Researcher: The target is a DUF86 domain-containing protein from Methanobacterium: MTSNIFLDHILQSIDLIEDYTKDITKEEFLSTGFIHEPVIRRVKIIGESVKNMPCDFKDKYPEIPWETIANVRDVLESGDCDLDVVWETVKDEIPVLKTEILKINEVKITY

The starting nanobody is: QVQLVESGGGLVQAGGSLRLSCAASGYTSRIYLIGWFRQAPGKEREGVAAMKISNGLELYADSVKGRFTISRDKGKNTVYLQMDSLKPEDTATYYCAAFIRDSDGTTYIQWGQGTQVTVSS

The predicted pose of the binder on its target:
């Protein structure tokens, strides 16, 4: 647990996304609501946490892809959910986000 | 090779509860995910809830989260679906489903026969 509750929510949601999708094929993800719906919910929570995080904190870590993740949340909220975009986020963006957040010293110590 | 037998369906008033059971037998060590799908007339079959065998992680569709609870009897190959606060929209045939990884690495879904749940207003 860190002193930044938004980082804690992001890391918890990443762990759940990894659990939900481990050993799951793309085809299973696309076709199975009890898999992709909780994943979508966790991606939205991550994006909301990024949007609510103080800008001065985000400015300290410009290497973290804050905007990319927040933009995915906006797309998911604004219209029809594109499951291919969610899958790409899980496979391409979430690991990058996790890697960069784990470089924050407080996170390294407590995670 | 894996056989699934559902029970517990029936007719219930809106706001009521039912508990579905699914007994698995045969080569059950090959099951990695087990749970429930449902199909209403004229609609596509949809996933409702499931549990990962390896770690007990529970998975829920948004339409049932907070109302339905999946559980498993630790000493037996039986999975349960507790359905609370039932709505007419929950009316469907409910199928137990086991996700199987065969010895050659291929995967498939084994289905139960289905049990009818009817929620009247």
């Amino acid at each position: 647990m860190t002193s930044n509750i938004f980082l804690d929510h992001i890391l918890q949601s990443i762990d759940l996304i990894e659990d939900y999708t481990k050993d799951i094929t793309k085809e299973e993800f696309l076709s199975t609501g009890f898999i992709h719906e909780p994943v979508i919910r966790r991606v939205k929570i991550i994006g909301e946490s990024v949007k609510n995080m103080p800008c001065d904190f985000k400015d300290k870590y410009p290497e973290i892809p804050w905007e990319t993740i927040a933009n995915v949340r906006d797309v998911l909220e604004s219209g029809d959910c594109d499951l291919d975009v969610v899958w790409e986020t899980v496979k391409d963006e979430i690991p990058v986000l996790k890697t960069e957040i784990l470089k924050i010293n407080e996170v390294k110590i407590t995670y | 090779q894996v056989q699934l037998v559902e029970s517990g369906g029936g007719l219930v008033q809106a706001g009521g509860s039912l508990r579905l059971s699914c007994a698995a037998s045969g080569y059950t060590s090959r099951i990695y995910l087990i749970g429930w799908f449902r199909q209403a007339p004229g609609k596509e079959r949809e996933g409702v809830a499931a549990m990962k065998i390896s770690n007990g992680l529970e998975l829920y569709a948004d339409s049932v989260k907070g109302r339905f609870t999946i559980s498993r009897d630790k000493g037996k190959n039986t999975v349960y679906l507790q359905m609370d606060s039932l709505k007419p929209e929950d009316t469907a045939t409910y199928y137990c489903a086991a996700f199987i990884r065969d010895s050659d690495g291929t995967t498939y879904i084994q289905w139960g026969q289905g049990t009818q749940v009817t929620v009247s207003s």

How does it sit?

Modeller: All structures and outcomes here are computed, never measured, and numbering is sequential along each chain. Nanobody Leu33, Phe37, Ala50, Leu59 and Phe99 surround target Phe34. CDR2 lies against target Asp19, Tyr20 and Lys22, while framework Asp62 forms a salt bridge with target Arg41.

Researcher: The first trial is p.Leu33Ala+p.Lys52Pro+p.Leu57Ser+p.Thr107Asn. Leu33 touches target Phe34, Lys52 hydrogen-bonds to the target's Asp19 and Lys22 backbone, Leu57 covers its Asp19 and Tyr20, and Thr107 grazes its Glu28. True or false: predicted affinity rises.

Modeller: False; it falls sharply, leaving no reliable pose. Trimming both leucines and removing lysine's hydrogen-bond donor probably all contribute.

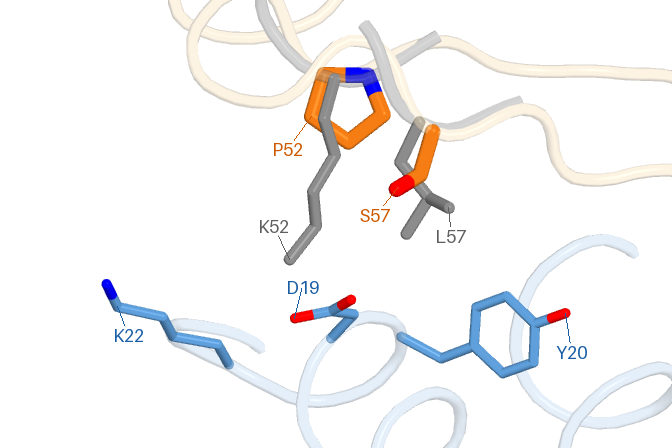
Mutations p.Lys52Pro+p.Leu57Ser on the earlier pose near target Asp19, Tyr20 and Lys22, with old side chains gray, new ones orange and target residues blue. Here and below, any dashes link polar atoms that lie close in one sampled model; the text goes by what most predictions agree on, which may be fewer bonds.

Researcher: Take p.Tyr32Asn+p.Leu33Val+p.Leu57Arg+p.Glu58Tyr. Besides those leucines, it changes Tyr32, which hydrogen-bonds to target Glu28, and Glu58, which has no lasting contact. Worth keeping?

Modeller: No, predicted binding declines steeply and placement becomes uncertain. Asparagine may not reach as far as tyrosine, and arginine may fit poorly at 57.

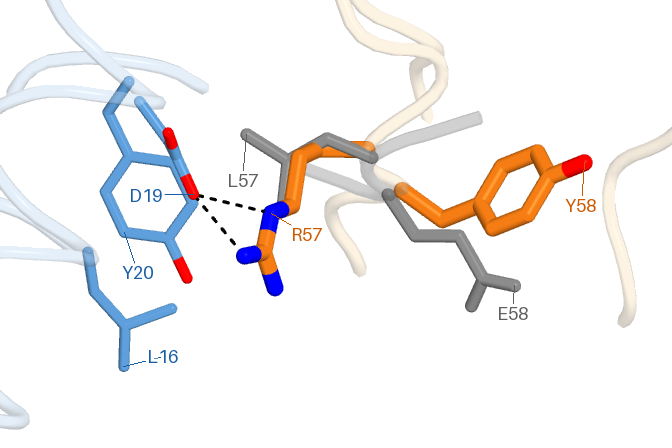
Mutations p.Leu57Arg+p.Glu58Tyr near target Leu16, Asp19 and Tyr20.

Researcher: Should I prioritize p.Tyr32Val+p.Leu59Tyr? Tyr32 has that hydrogen bond, and Leu59 rests against target Tyr20 and Phe34.

Modeller: No, modelled binding falls heavily, without a convincing pose. Valine cannot make the bond, and tyrosine may crowd the target's rings.

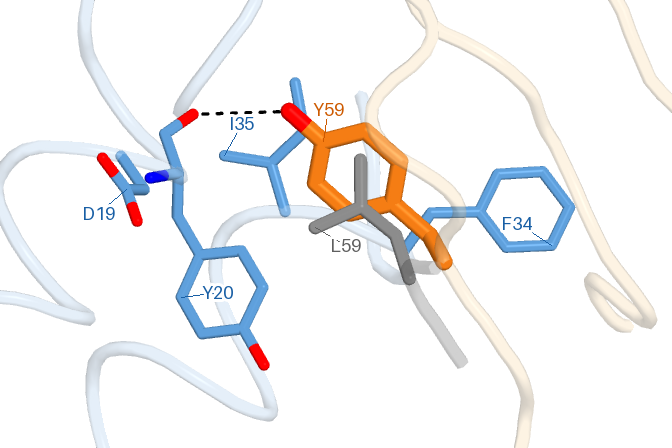
Mutation p.Leu59Tyr near target Tyr20 and Phe34.

Researcher: In p.Leu57Val+p.Ile109Asn, Leu57 covers target Asp19 and Tyr20, while CDR3's Ile109 has no regular partner. Is predicted binding diminished?

Modeller: No, it is enhanced, making this the running best. Val57 keeps both contacts, and Asn109 makes no stable one. Nanobody Asn55 takes over from Lys52 in bonding to the target's Asp19 backbone, though Tyr32 and Asp62 each lose a hydrogen bond. Compact valine may let CDR2 settle closer, but neither mutation is tested alone.

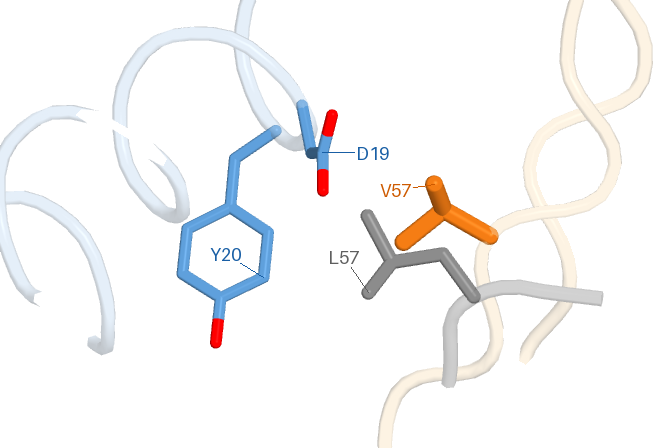
Mutation p.Leu57Val beside target Asp19 and Tyr20.

Researcher: Tyr32 now touches target Glu28 and hydrogen-bonds to target Thr32. Thr107 touches the target's Glu27 and Glu28 and bonds to its Ser31. Is p.Tyr32Thr+p.Thr107Asp likely to strengthen binding?

Modeller: No, it is expected to weaken it greatly, and no clear pose emerges. A ring is lost, and the two target glutamates probably repel aspartate.

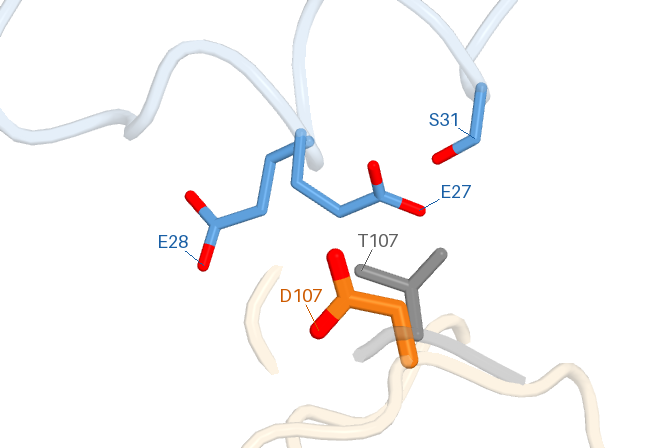
Mutation p.Thr107Asp on the earlier pose near target Glu27, Glu28 and Ser31.

Researcher: With those same contacts at stake, is p.Tyr32Phe+p.Thr107Pro predicted to strengthen or weaken binding?

Modeller: To strengthen it, so both mutations join the running best. Phe32 lies against target Ile24 and Glu28, and Pro107 against target Glu27, Glu28 and Ser31. Nanobody Arg101 gains contact with the target's Glu28 and a hydrogen bond to its Asp23 backbone. Both hydroxyls seem dispensable here, perhaps offset by the packing and the arginine's contacts.

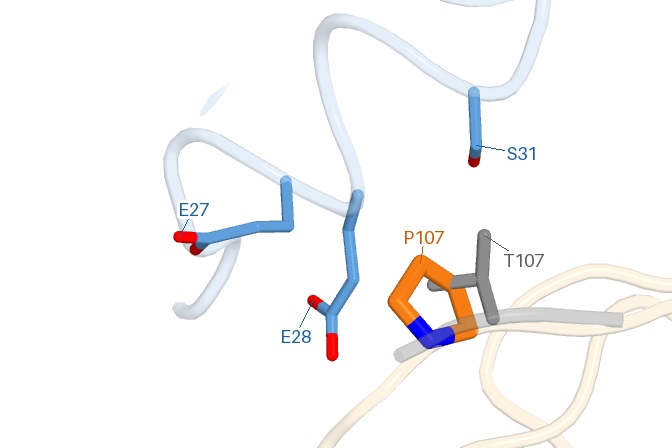
Mutation p.Thr107Pro beside target Glu27, Glu28 and Ser31.

Researcher: Consider p.Val57Tyr+p.Leu59His+p.Phe99Tyr+p.Arg101Lys. On the target, Val57 touches Asp19 and Tyr20, Leu59 touches Tyr20 and Phe34, Phe99 meets Thr32, and Arg101 holds Asp23 and Glu28. True or false: computed affinity increases.

Modeller: False; it drops drastically, with no dependable placement. Two new rings may overfill the space around target Tyr20, and lysine offers fewer hydrogen bonds than arginine.

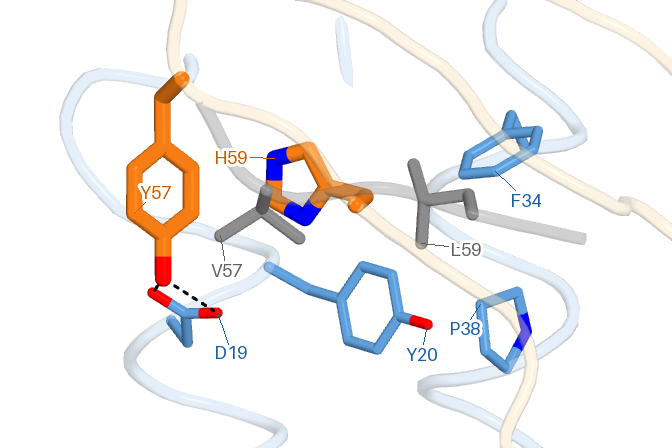
Mutations p.Val57Tyr+p.Leu59His near target Asp19, Tyr20 and Phe34.

Researcher: Would p.Phe32Leu+p.Ser54Met+p.Phe99Tyr+p.Pro107Thr be worth adopting? Ser54 touches target Asp23, and Phe32, Phe99 and Pro107 line the target's Ile24 to Thr32 stretch.

Modeller: No, predicted binding is far poorer and the pose unresolved. Earlier designs accommodate Thr107, so suspicion falls more on the lost ring at 32, the longer methionine or the added hydroxyl at 99.

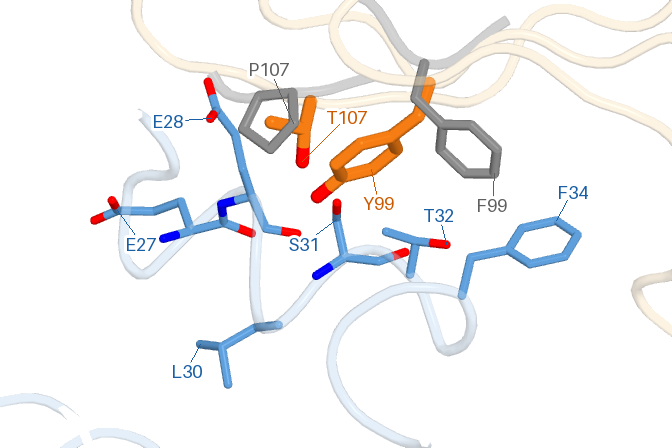
Mutations p.Phe99Tyr+p.Pro107Thr on the earlier pose near target Glu28, Thr32 and Phe34.

Researcher: Does p.Phe32Val+p.Pro107Leu deserve priority? Phe32 contacts target Ile24 and Glu28; Pro107 contacts target Glu27, Glu28 and Ser31.

Modeller: No, expected binding plunges, and the nanobody has no settled position. Valine probably cannot replace the ring's broad surface, and leucine offers the glutamates no polar partner.

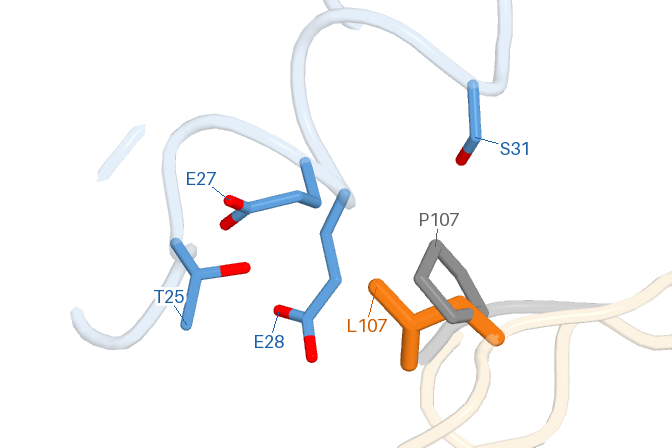
Mutation p.Pro107Leu on the earlier pose near target Glu27, Glu28 and Ser31.

Researcher: Starting from those same contacts, does p.Phe32Tyr+p.Pro107Arg diminish predicted binding?

Modeller: No, it stays about level, so the running best stands. The pose shifts, and Tyr32 hydrogen-bonds to target Glu28. Arg107 forms a salt bridge with that glutamate, touches target Thr25 and bonds to the target's Asp23 backbone. Losses elsewhere, including Asn55's bond to target Asp19, may cancel the gains.

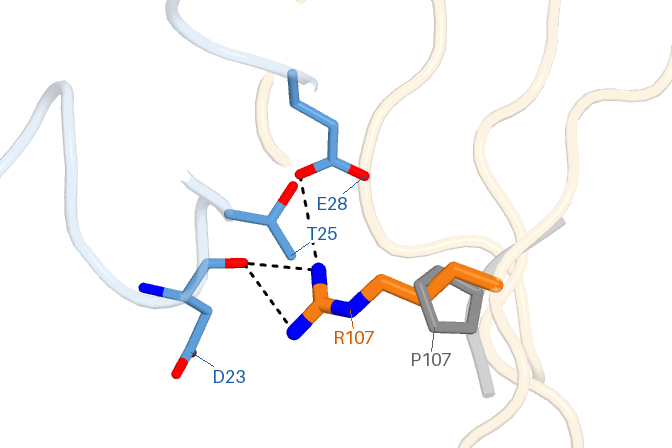
Mutation p.Pro107Arg near target Asp23, Thr25 and Glu28, with the old binder laid onto the new pose.

Researcher: In p.Thr28Ile+p.Lys52Arg+p.Leu59Ser+p.Pro107Arg, nanobody Thr28 has no persistent contact. On the target, Lys52 meets Tyr20, Ile24 and the Lys22 backbone, Leu59 meets Tyr20 and Phe34, and Pro107 meets Glu27, Glu28 and Ser31. Is stronger binding likely?

Modeller: Yes, it is predicted, and this becomes the running best. In a shifted pose, Arg52 hydrogen-bonds to the target's Asp19 and Lys22 backbone, and Arg107 again holds its Asp23 and Glu28. Ser59 still touches target Tyr20 and bonds to the target's Phe34 backbone, as does the backbone of nanobody Gly47. Ile28 remains unengaged. Small serine may allow a closer approach, though the credit cannot be divided.

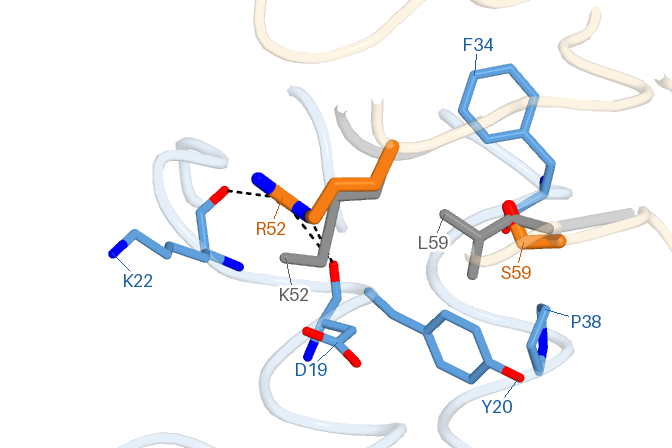
Mutations p.Lys52Arg+p.Leu59Ser near target Asp19, Tyr20, Lys22 and Phe34, with the old binder laid onto the new pose.

Researcher: Asn55 now hydrogen-bonds to target Asp19, and Arg101 forms a salt bridge with target Asp23. Which way does p.Asn55Asp+p.Arg101Gly move predicted binding?

Modeller: Far downward, with no trustworthy pose. Glycine removes the bridge, and Asp55 would probably face a like charge.

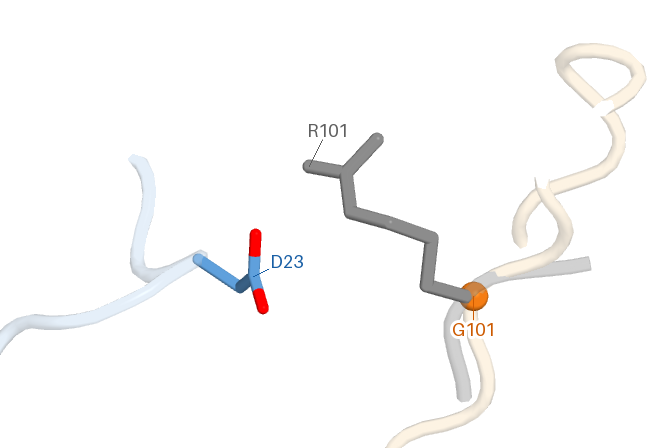
Mutation p.Arg101Gly on the earlier pose near target Asp23.

Researcher: Asn55 has that bond, and Val57 rests on target Asp19 and Tyr20. True or false: p.Asn55Leu+p.Val57Tyr boosts modelled affinity.

Modeller: False; it sinks markedly, and docking is uncertain. Leucine's side chain cannot hydrogen-bond, and tyrosine again may be too bulky at 57.

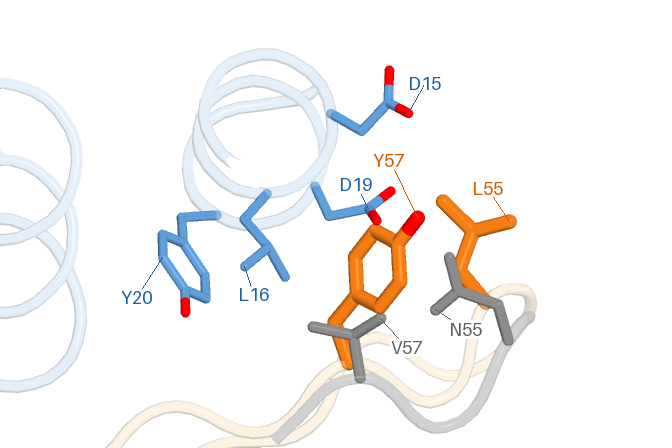
Mutations p.Asn55Leu+p.Val57Tyr on the earlier pose near target Asp19 and Tyr20.

Researcher: Would p.Arg52Ile+p.Arg101Ser be worth keeping? Arg52 grips the target's Asp19 and Lys22 backbone, and Arg101 pairs with its Asp23.

Modeller: No, computed binding declines severely, without a defined pose. Two long, positive donors vanish, probably leaving those target oxygens unpartnered.

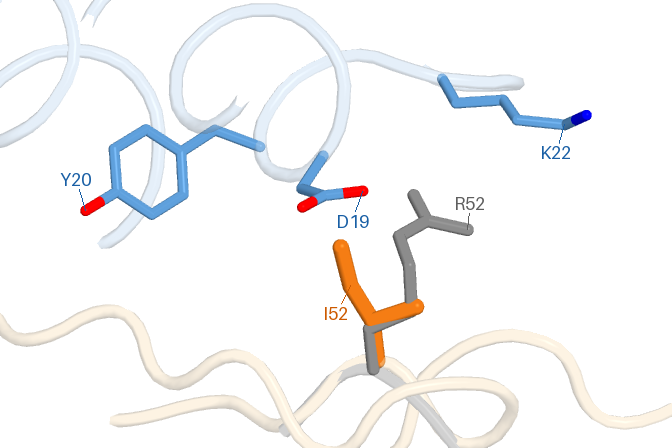
Mutation p.Arg52Ile on the earlier pose near target Asp19, Tyr20 and Lys22.

Researcher: Should I prioritize p.Phe32Tyr+p.Gly35Ser+p.Arg52Val+p.Val57Ala? Phe32 touches target Asp23, Gly35 brushes target Phe34, and Arg52 and Val57 hold the target's Asp19 to Lys22 segment.

Modeller: No, predicted binding is much worse and no pose is credible. Tyr32 is tolerated in earlier designs, so likelier causes are Arg52's lost bonds, reduced packing at 57 or crowding from Ser35.

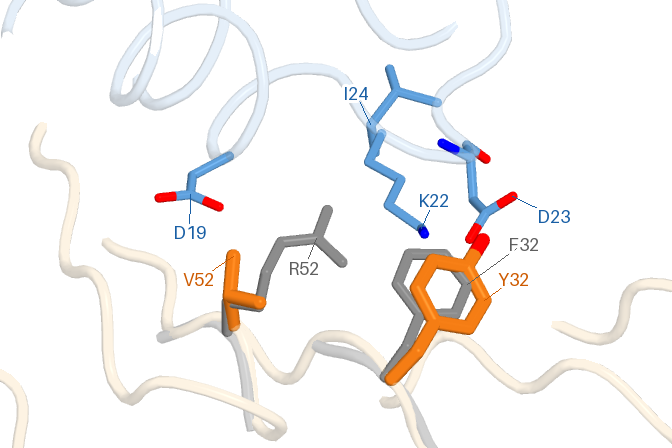
Mutations p.Phe32Tyr+p.Arg52Val on the earlier pose near target Asp19, Lys22 and Asp23.

Researcher: Phe99 lies against target Ile24, Glu28 and Phe34, while Arg107 holds target Asp23 and Glu28. Is predicted binding diminished by p.Phe99Leu+p.Arg107Gln?

Modeller: Yes, greatly, and the placement is unreliable. Leucine probably fills less of the space, and neutral glutamine gives up a salt bridge this pose may depend on.

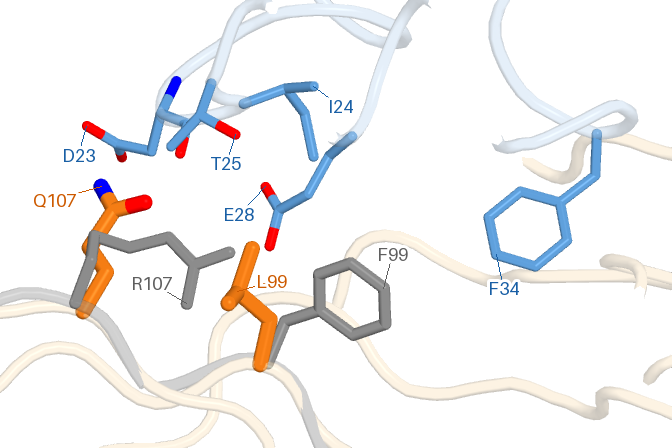
Mutations p.Phe99Leu+p.Arg107Gln on the earlier pose near target Asp23, Ile24, Glu28 and Phe34.

Researcher: Which design is best overall?

Modeller: The one carrying p.Thr28Ile+p.Tyr32Phe+p.Lys52Arg+p.Leu57Val+p.Leu59Ser+p.Thr107Arg+p.Ile109Asn. It has a confidently modelled interface and is predicted to bind far better than the start: QVQLVESGGGLVQAGGSLRLSCAASGYISRIFLIGWFRQAPGKEREGVAAMRISNGVESYADSVKGRFTISRDKGKNTVYLQMDSLKPEDTATYYCAAFIRDSDGTRYNQWGQGTQVTVSS

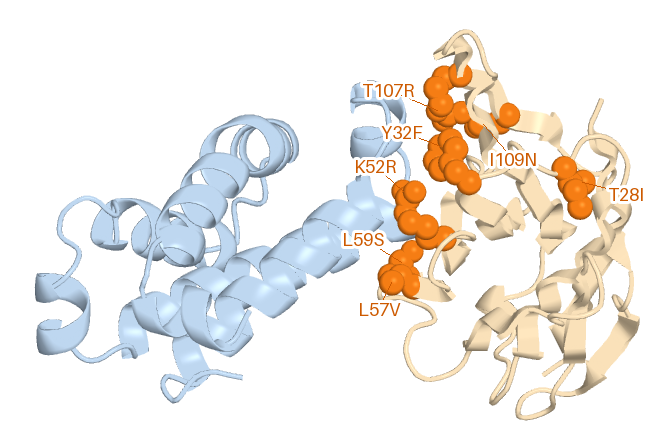
The final complex, target pale blue and nanobody pale orange, with side chains that differ from the start as orange spheres.

Researcher: What does this target want from a binder?

Modeller: The predictions favor a hydrophobic cradle for target Phe34, built from nanobody Leu33, Phe37, Ala50 and Phe99. They favor donors facing the target's acidic side chains and exposed backbone: Arg52 and Asn55 around its Asp19, and Arg101, Arg107 and Asn109 along its Asp23 and Glu28. Nanobody Asp62 supplies the opposite charge for target Arg41.

They also favor an aromatic ring at nanobody position 32, a compact hydrophobic residue at 57 and, in the final pose, a small polar one at 59. Since mutations always come in groups, these preferences are inferences. The changes to avoid appear to be rings at 57 or 59, acids at 55 or 107, replacing Phe99, and removing the positive charge at 52 or 101.